Mutating a minibinder against a DUF2262 protein

The target is a DUF2262 domain-containing protein from an unclassified Janthinobacterium.

Target sequence: MTDTDTSHIDHIDERFGTLVMVPAMNSYAGTASWQDTVVDLHCSLDDASSLQHVLPVAHALWQDQTAWQDKLHTGVIGKLLELKNSTWLEEDEQPLSAADFSARMTLLSVTVYAGGGFDFLYHDGDLFWGHVIEVSGSLENGVTHADILG

Starting binder: EEVEVAIDPERAVELLSSGEERPRLELAGRSFTLRKSGAVLFLEEYDPDASDPEKRRRIYRADAEGRVLIRN

Predicted structure:
């Protein structure tokens, strides 16, 4: 047992409460409320030496969460709506509007990285037949990528 | 109804880092593909109730300790 590894000490954040160090994932983990939905929050140390380089990204997202919610949904629609309507419709299903698409998504977790990057993971509401929607980008560039897992 | 299974997060990260494209795990007599996105681990399983099984998979999210609730 090493008593000198301070990277395993939990962090108490004024916005997010307790963030628990998870060594296996090289991240701090907690929960937070995003637009009235409780979600998992992960602060990844993969590109950082400490939490202080990552946690401000989460604070920036949460401080402006209504604007980011709009950017996230607009970005997903721009990248995945046509895929849903061209390839993933059920035989008797009509093409979805942007509003129908957005209404099915449920946020599960947010991961943030040093440098301003983020990943948002959503339940797909059966848009893609039980897949997970992964949306990524950065504070600087907005939403830059969306895809389905699996 | 749900059943709890467990994965070892350190072992899972090792498997995903080894270059194996789609690591498989056997848990509770069922077969899963291990995936990771960000700091989140997932188990993917074939959905036996899907009308098109090749397009439908069940995806289960692991907690920080590696515990997963899967459908019976």
């Amino acid at each position: 047992m090493t008593d000198t590894d301070t990277s395993h000490i939990d962090h108490i954040d004024e916005r997010f409460g307790t963030l628990v160090m998870v060594p296996a994932m090289n991240s701090y983990a907690g929960t937070a409320s995003w637009q009235d939905t409780v979600v998992d929050l992960h602060c990844s140390l993969d590109d950082a030496s400490s939490l202080q380089h990552v946690l401000p990204v989460a604070h920036a997202l949460w401080q402006d969460q209504t604007a980011w919610q709009d950017k996230l949904h607009t970005g997903v629609i721009g990248k995945l709506l046509e895929l849903k309507n061209s390839t993933w419709l059920e035989e008797d299903e009509q093409p979805l509007s942007a509003a129908d698409f957005s209404a099915r998504m449920t946020l599960l977790s947010v991961t943030v990285y040093a440098g301003g990057g983020f990943d948002f993971l959503y339940h797909d509401g059966d848009l893609f037949w039980g897949h997970v929607i992964e949306v990524s980008g950065s504070l600087e560039n907005g939403v830059t990528h969306a895809d389905i897992l699996g | 109804e749900e059943v709890e299974v467990a994965i070892d997060p350190e072992r899972a990260v090792e498997l995903l880092s080894s270059g194996e494209e789609r690591p498989r795990l056997e848990l509770a007599g069922r077969s899963f593909t291990l995936r990771k996105s960000g700091a989140v681990l997932f188990l993917e399983e074939y959905d036996p109730d899907a009308s098109d099984p090749e397009k439908r998979r069940r995806i289960y999210r692991a907690d920080a300790e590696g515990r997963v609730l899967i459908r019976n």

All structures and binding changes here are computed predictions, and none has been checked by measurement.

1. Q: Binder V40 rests against target H42 and L121. True or false: V40→W binds less tightly than the starting design?

A: True, predicted binding is far weaker. No reliable pose emerges, perhaps because tryptophan is too bulky here. The starting binder remains the working design.

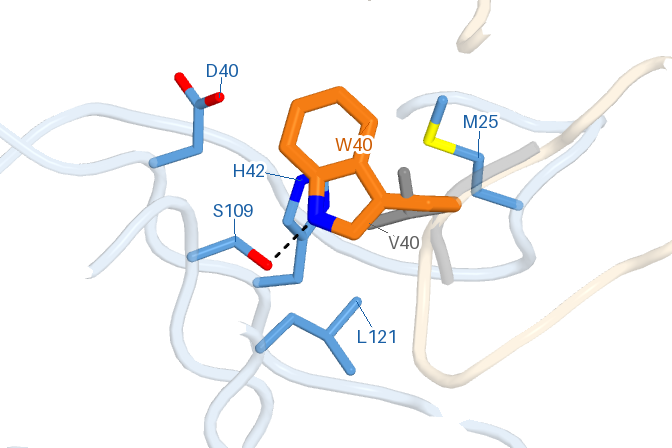
V40→W near target H42 and L121, with the old side chain gray, the new one orange and target residues blue. Each close-up shows one of several predicted models, with close polar atoms joined by dashes; the text counts only contacts that most of the models share.

2. Q: Binder S37 hydrogen-bonds to target E134, I59 touches target V132, and R61 pairs with target D40 and contacts L108. Would you expect S37→T/I59→K/R61→D to destabilise the complex?

A: Yes, it is predicted to be less stable, and its geometry is uncertain. Aspartate may repel target D40, though the mutations cannot be separated.

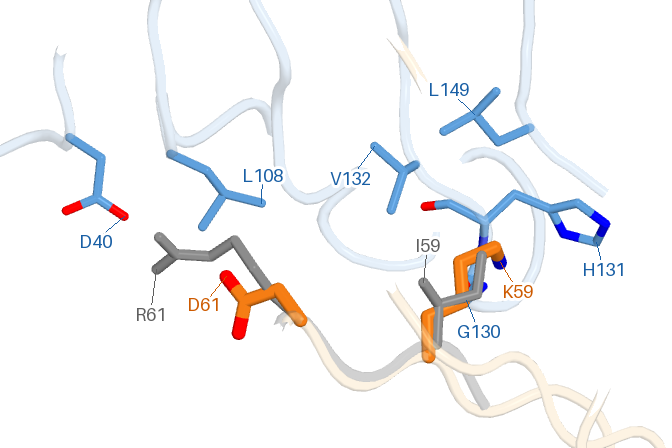
I59→K/R61→D overlaid on the earlier pose, near target D40, L108 and V132.

3. Q: Binder R35 grazes target L149 and G150, while R56 forms a salt bridge with target E90 and lies against W129. Does R35→H/R56→L leave binding better or worse?

A: Far worse in the prediction, with no dependable placement. Losing the salt bridge is one plausible cause.

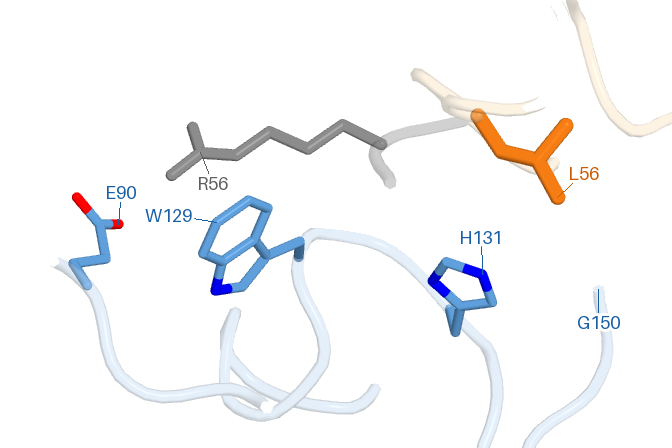
R56→L overlaid on the earlier pose, near target E90 and W129.

4. Q: Binder V13 brushes target A24 and M25, and A64 just reaches target V22. True or false: V13→A/A64→I loosens binding?

A: True, modelled binding weakens. The pose is uncertain, and such light original contacts do not explain the loss.

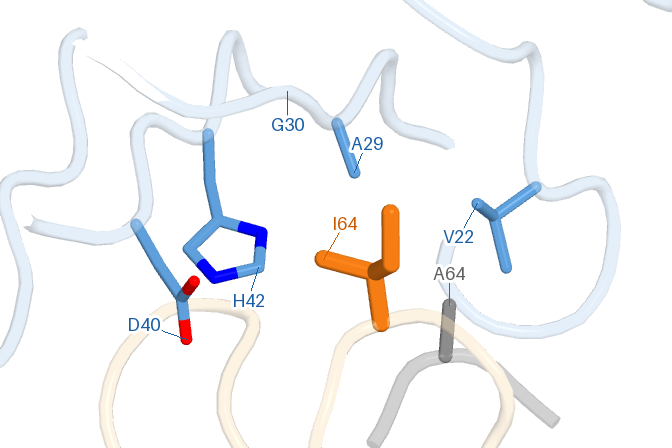
A64→I near target V22, A29 and H42.

5. Q: Binder E10 touches target A24, R61 meets target D40 and L108, and A64 skims target V22. Would you expect E10→Q/R61→Y/A64→P to destabilise the complex?

A: No, predicted stability rises, and this becomes the working design. Q10 still touches target A24. Y61 hydrogen-bonds to target D40 and H42 and nestles against D40, L108, S109 and L121, while P64 meets target A29, D40 and H42. Elsewhere, binder V13 settles on target A24, I59 makes a backbone hydrogen bond with target G130, and R71 pairs with target D126, although S37 loses its bond to target E134. Fuller coverage of a partly polar, partly hydrophobic patch probably helps, but no single mutation can take the credit.

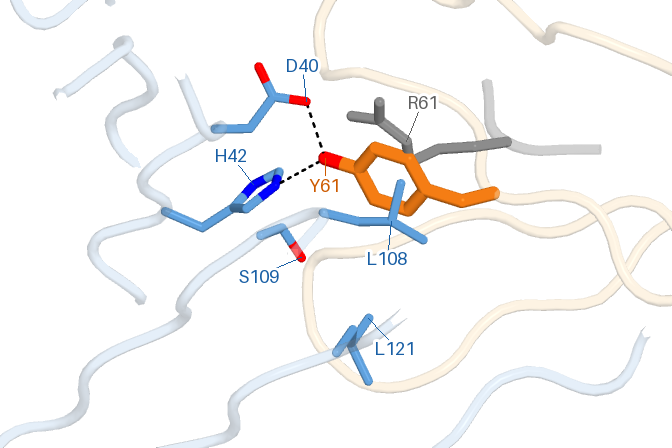
R61→Y among target D40, H42, L108, S109 and L121.

6. Q: Binder L41 contacts target M25, F42 lies on target L121, V132 and L149, and Y61 bonds to target D40 and H42. Is binding better or worse with L41→A/F42→L/Y61→R?

A: Computed binding is far worse, with no trustworthy pose. Shrinking two hydrophobic side chains while removing the tyrosine probably strips away much of the central packing.

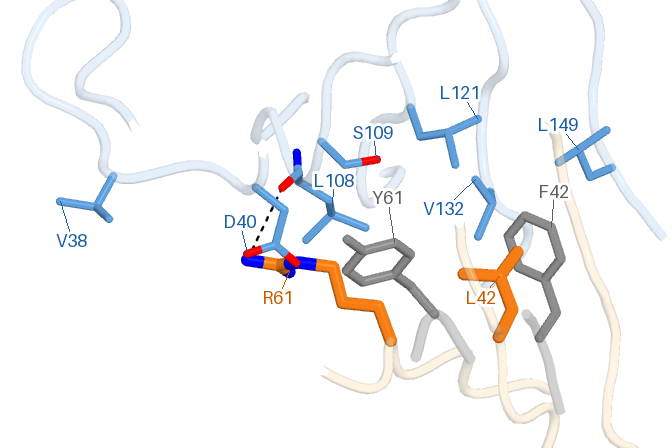
F42→L/Y61→R near target D40, L121, V132 and L149.

7. Q: Binder K36 and L41 both lean on target M25. True or false: K36→Y/L41→M binds less tightly than the working design?

A: True, and by a large predicted margin. Both replacements still touch target M25, but binder Y61 loses target L121. The new shapes may shift the binder, although so small a contact change hardly explains the drop.

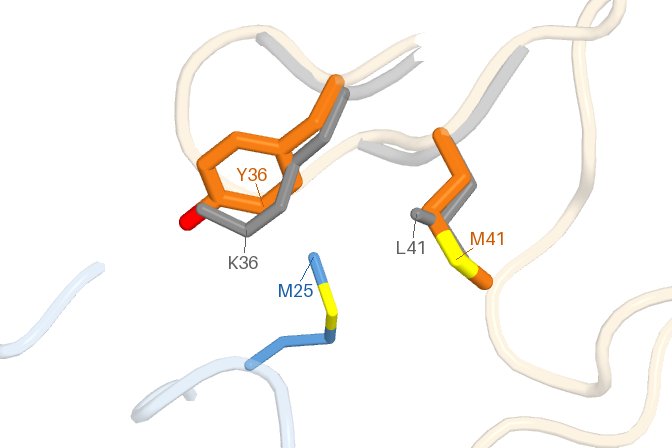
K36→Y/L41→M beside target M25.

8. Q: Binder I59 touches target H131 and V132 and bonds backbone to backbone with G130. Would you expect I59→T to destabilise the complex?

A: No, the modelled complex is stabilised, and T59 joins the working design. It keeps those contacts and adds a hydrogen bond to the backbone of target L149. Threonine likely suits the site because it is branched like isoleucine but also offers a hydroxyl.

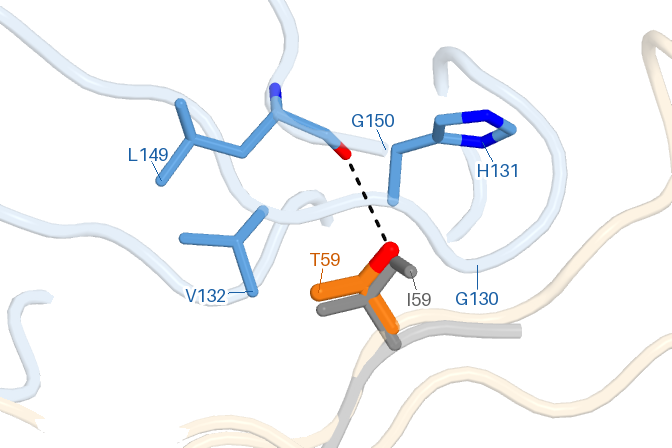
I59→T near target G130, H131, V132 and L149.

9. Q: Binder L41 sits against target M25, and E44 scarcely reaches target G150. With L41→V/E44→T, is the predicted hold on the target firmer or looser than in the working design?

A: Far looser, by prediction, and the binder cannot be placed reliably. Every substitution of L41 so far accompanies a large loss, suggesting that leucine's shape matters, though none is tested alone.

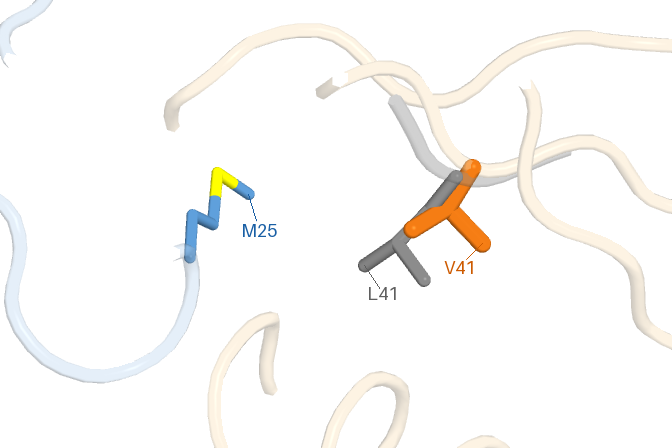
L41→V beside target M25.

10. Q: Binder E44 grazes target G150, E54 has no lasting target contact, and K55 bonds to the backbone of target T87 while lying against W88 and W129. True or false: E44→T/E54→P/K55→R weakens binding?

A: True, expected binding falls sharply. T44 contacts target G150, P54 stays clear, and R55 keeps lysine's contacts while also pressing on target T87. Binder S37 regains its bond to target E134, but Q10, Y61 and P64 lose packing against target A24, L121 and D40, respectively. The binder may be shifting away from that patch.

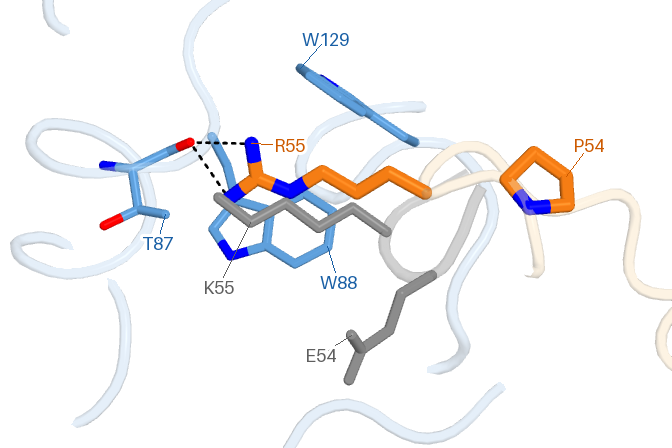
E54→P/K55→R with target T87, W88 and W129.

11. Q: Binder K36 lies against target M25. Would you expect K36→N to destabilise the complex?

A: Yes, predicted stability drops greatly, leaving no convincing pose. Lysine's long, flexible hydrocarbon stem probably fits against methionine in a way that short, polar asparagine cannot.

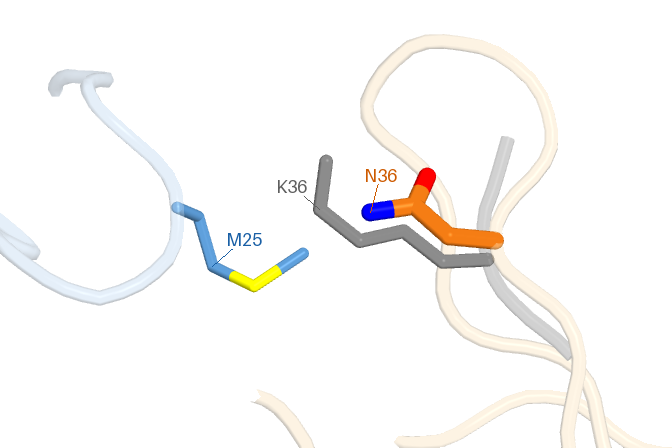
K36→N overlaid on the earlier pose, beside target M25.

12. Q: Binder R56 pairs with target E90 and touches W129, while R58 pairs with target D126. Does R56→M/R58→E leave binding better or worse?

A: Far worse in the model. M56 still touches target W129, but both salt bridges vanish, and E58 contacts target G130 with its negative charge near D126. This acidic part of the target appears to want positive partners.

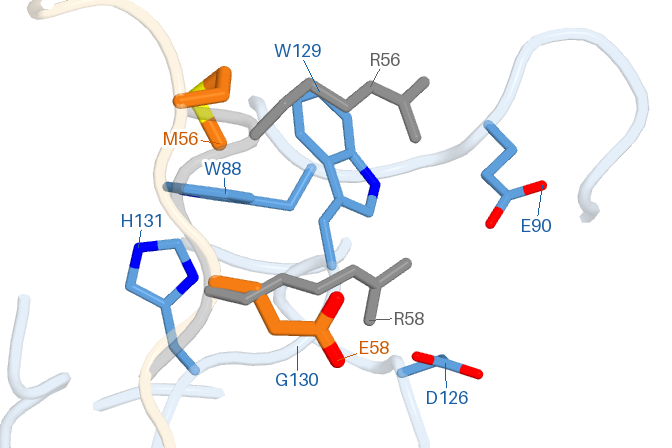
R56→M/R58→E near target E90, D126 and W129.

13. Q: Binder K55 bonds to the backbone of target T87 and rests on W88 and W129. True or false: K55→R alone loosens binding?

A: False, predicted binding is roughly equal, and the working design keeps lysine. Arginine makes the same contacts, so either long, positive side chain seems to serve.

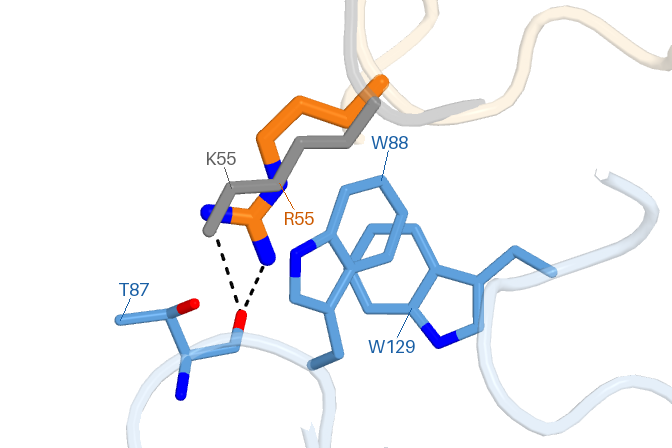
K55→R beside target T87, W88 and W129.

14. Q: Binder R57 hydrogen-bonds through its backbone to target H131. Would you expect R57→E to destabilise the complex?

A: No, computed stability stays about the same, and the mutation is not carried forward. The bond survives, presumably because a backbone contact depends little on side-chain charge.

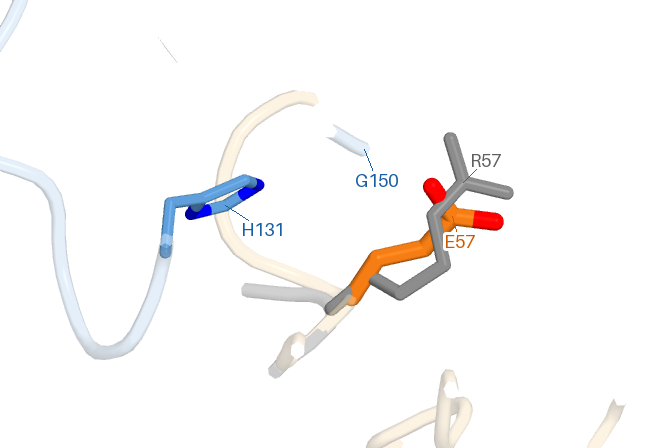
R57→E near target H131 and G150.

15. Q: Binder S37 now only brushes target E134, and K55 meets target T87, W88 and W129. Is binding better or worse with S37→R/K55→R?

A: Predicted binding is better, and both mutations enter the working design. R37 forms a salt bridge with target E134 and lies against E134 and L149, while R55 preserves the existing contacts. Since K55→R alone changes little, the gain probably comes from the reach and charge of R37.

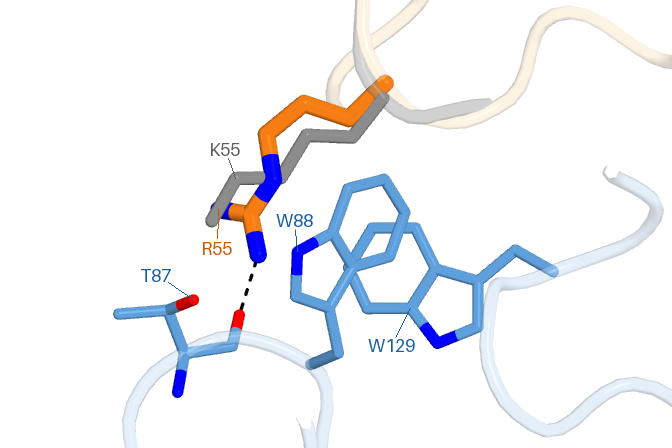
K55→R with target T87, W88 and W129.

16. Q: Binder E54 sits in a loop, without steady target contact. True or false: E54→P binds less tightly than the working design?

A: True, predicted binding weakens. P54 has no steady contact either, but binder D52 loses target W129. Proline may distort the loop, which could also contribute to the loss in trial 10.

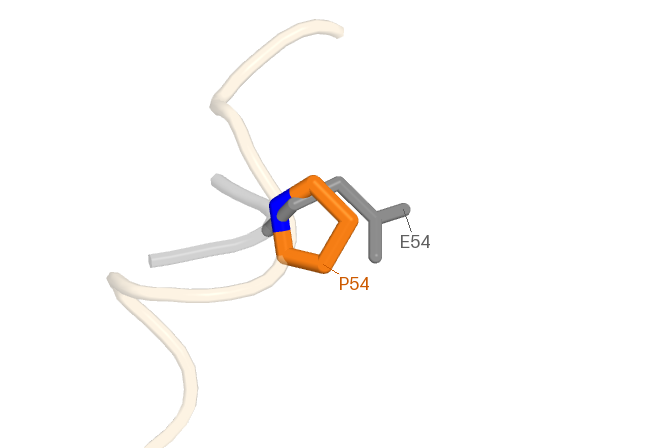
E54→P, with no target residue close enough to draw.

17. Q: Binder Y61 bonds to target D40 and H42 and also contacts L108, S109 and L121. Would you expect Y61→V to destabilise the complex?

A: Yes, modelled stability falls. V61 touches only target L108 and V132. Binder A39 and T59 pick up target H42 and H131, while Q10 and R37 lose target A24 and L149, respectively. Tyrosine's broad ring and hydrogen bonds are likely what is missed.

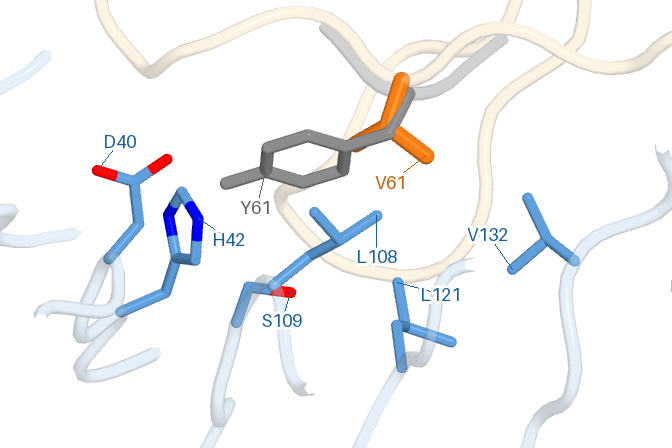
Y61→V near target D40, H42, L108 and V132.

The best design is that of trial 15. It carries E10→Q/S37→R/K55→R/I59→T/R61→Y/A64→P and is predicted to bind far better than the start, with a confidently modelled interface.

Final binder: EEVEVAIDPQRAVELLSSGEERPRLELAGRSFTLRKRGAVLFLEEYDPDASDPERRRRTYYADPEGRVLIRN

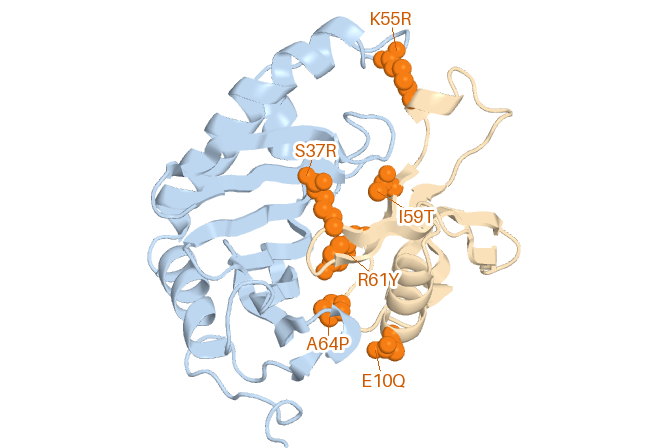
The final complex, with the target pale blue, the binder pale orange and side chains that differ from the start as orange spheres.

What does this target want from a binder? The predictions favor a hydrophobic centre on the binder's strands: compact V40 against target H42 and L121, aromatic F42 over target L121, V132 and L149, and K36 and L41 against target M25. Beside these, they favor side chains that both pack and hydrogen-bond, with Y61 at target D40 and H42, and T59 at target V132 and the L149 backbone.

Around that centre, they favor binder arginines at 37, 56 and 58, facing target E134, E90 and D126, and lysine or arginine at 55 against target W88 and W129. Binder position 57 tolerates charge reversal. They disfavor tryptophan at 40, asparagine at 36, valine at 61 and proline at 54. Replacing binder L41, F42, R56 or R58 also looks risky, though that evidence comes only from combined mutations.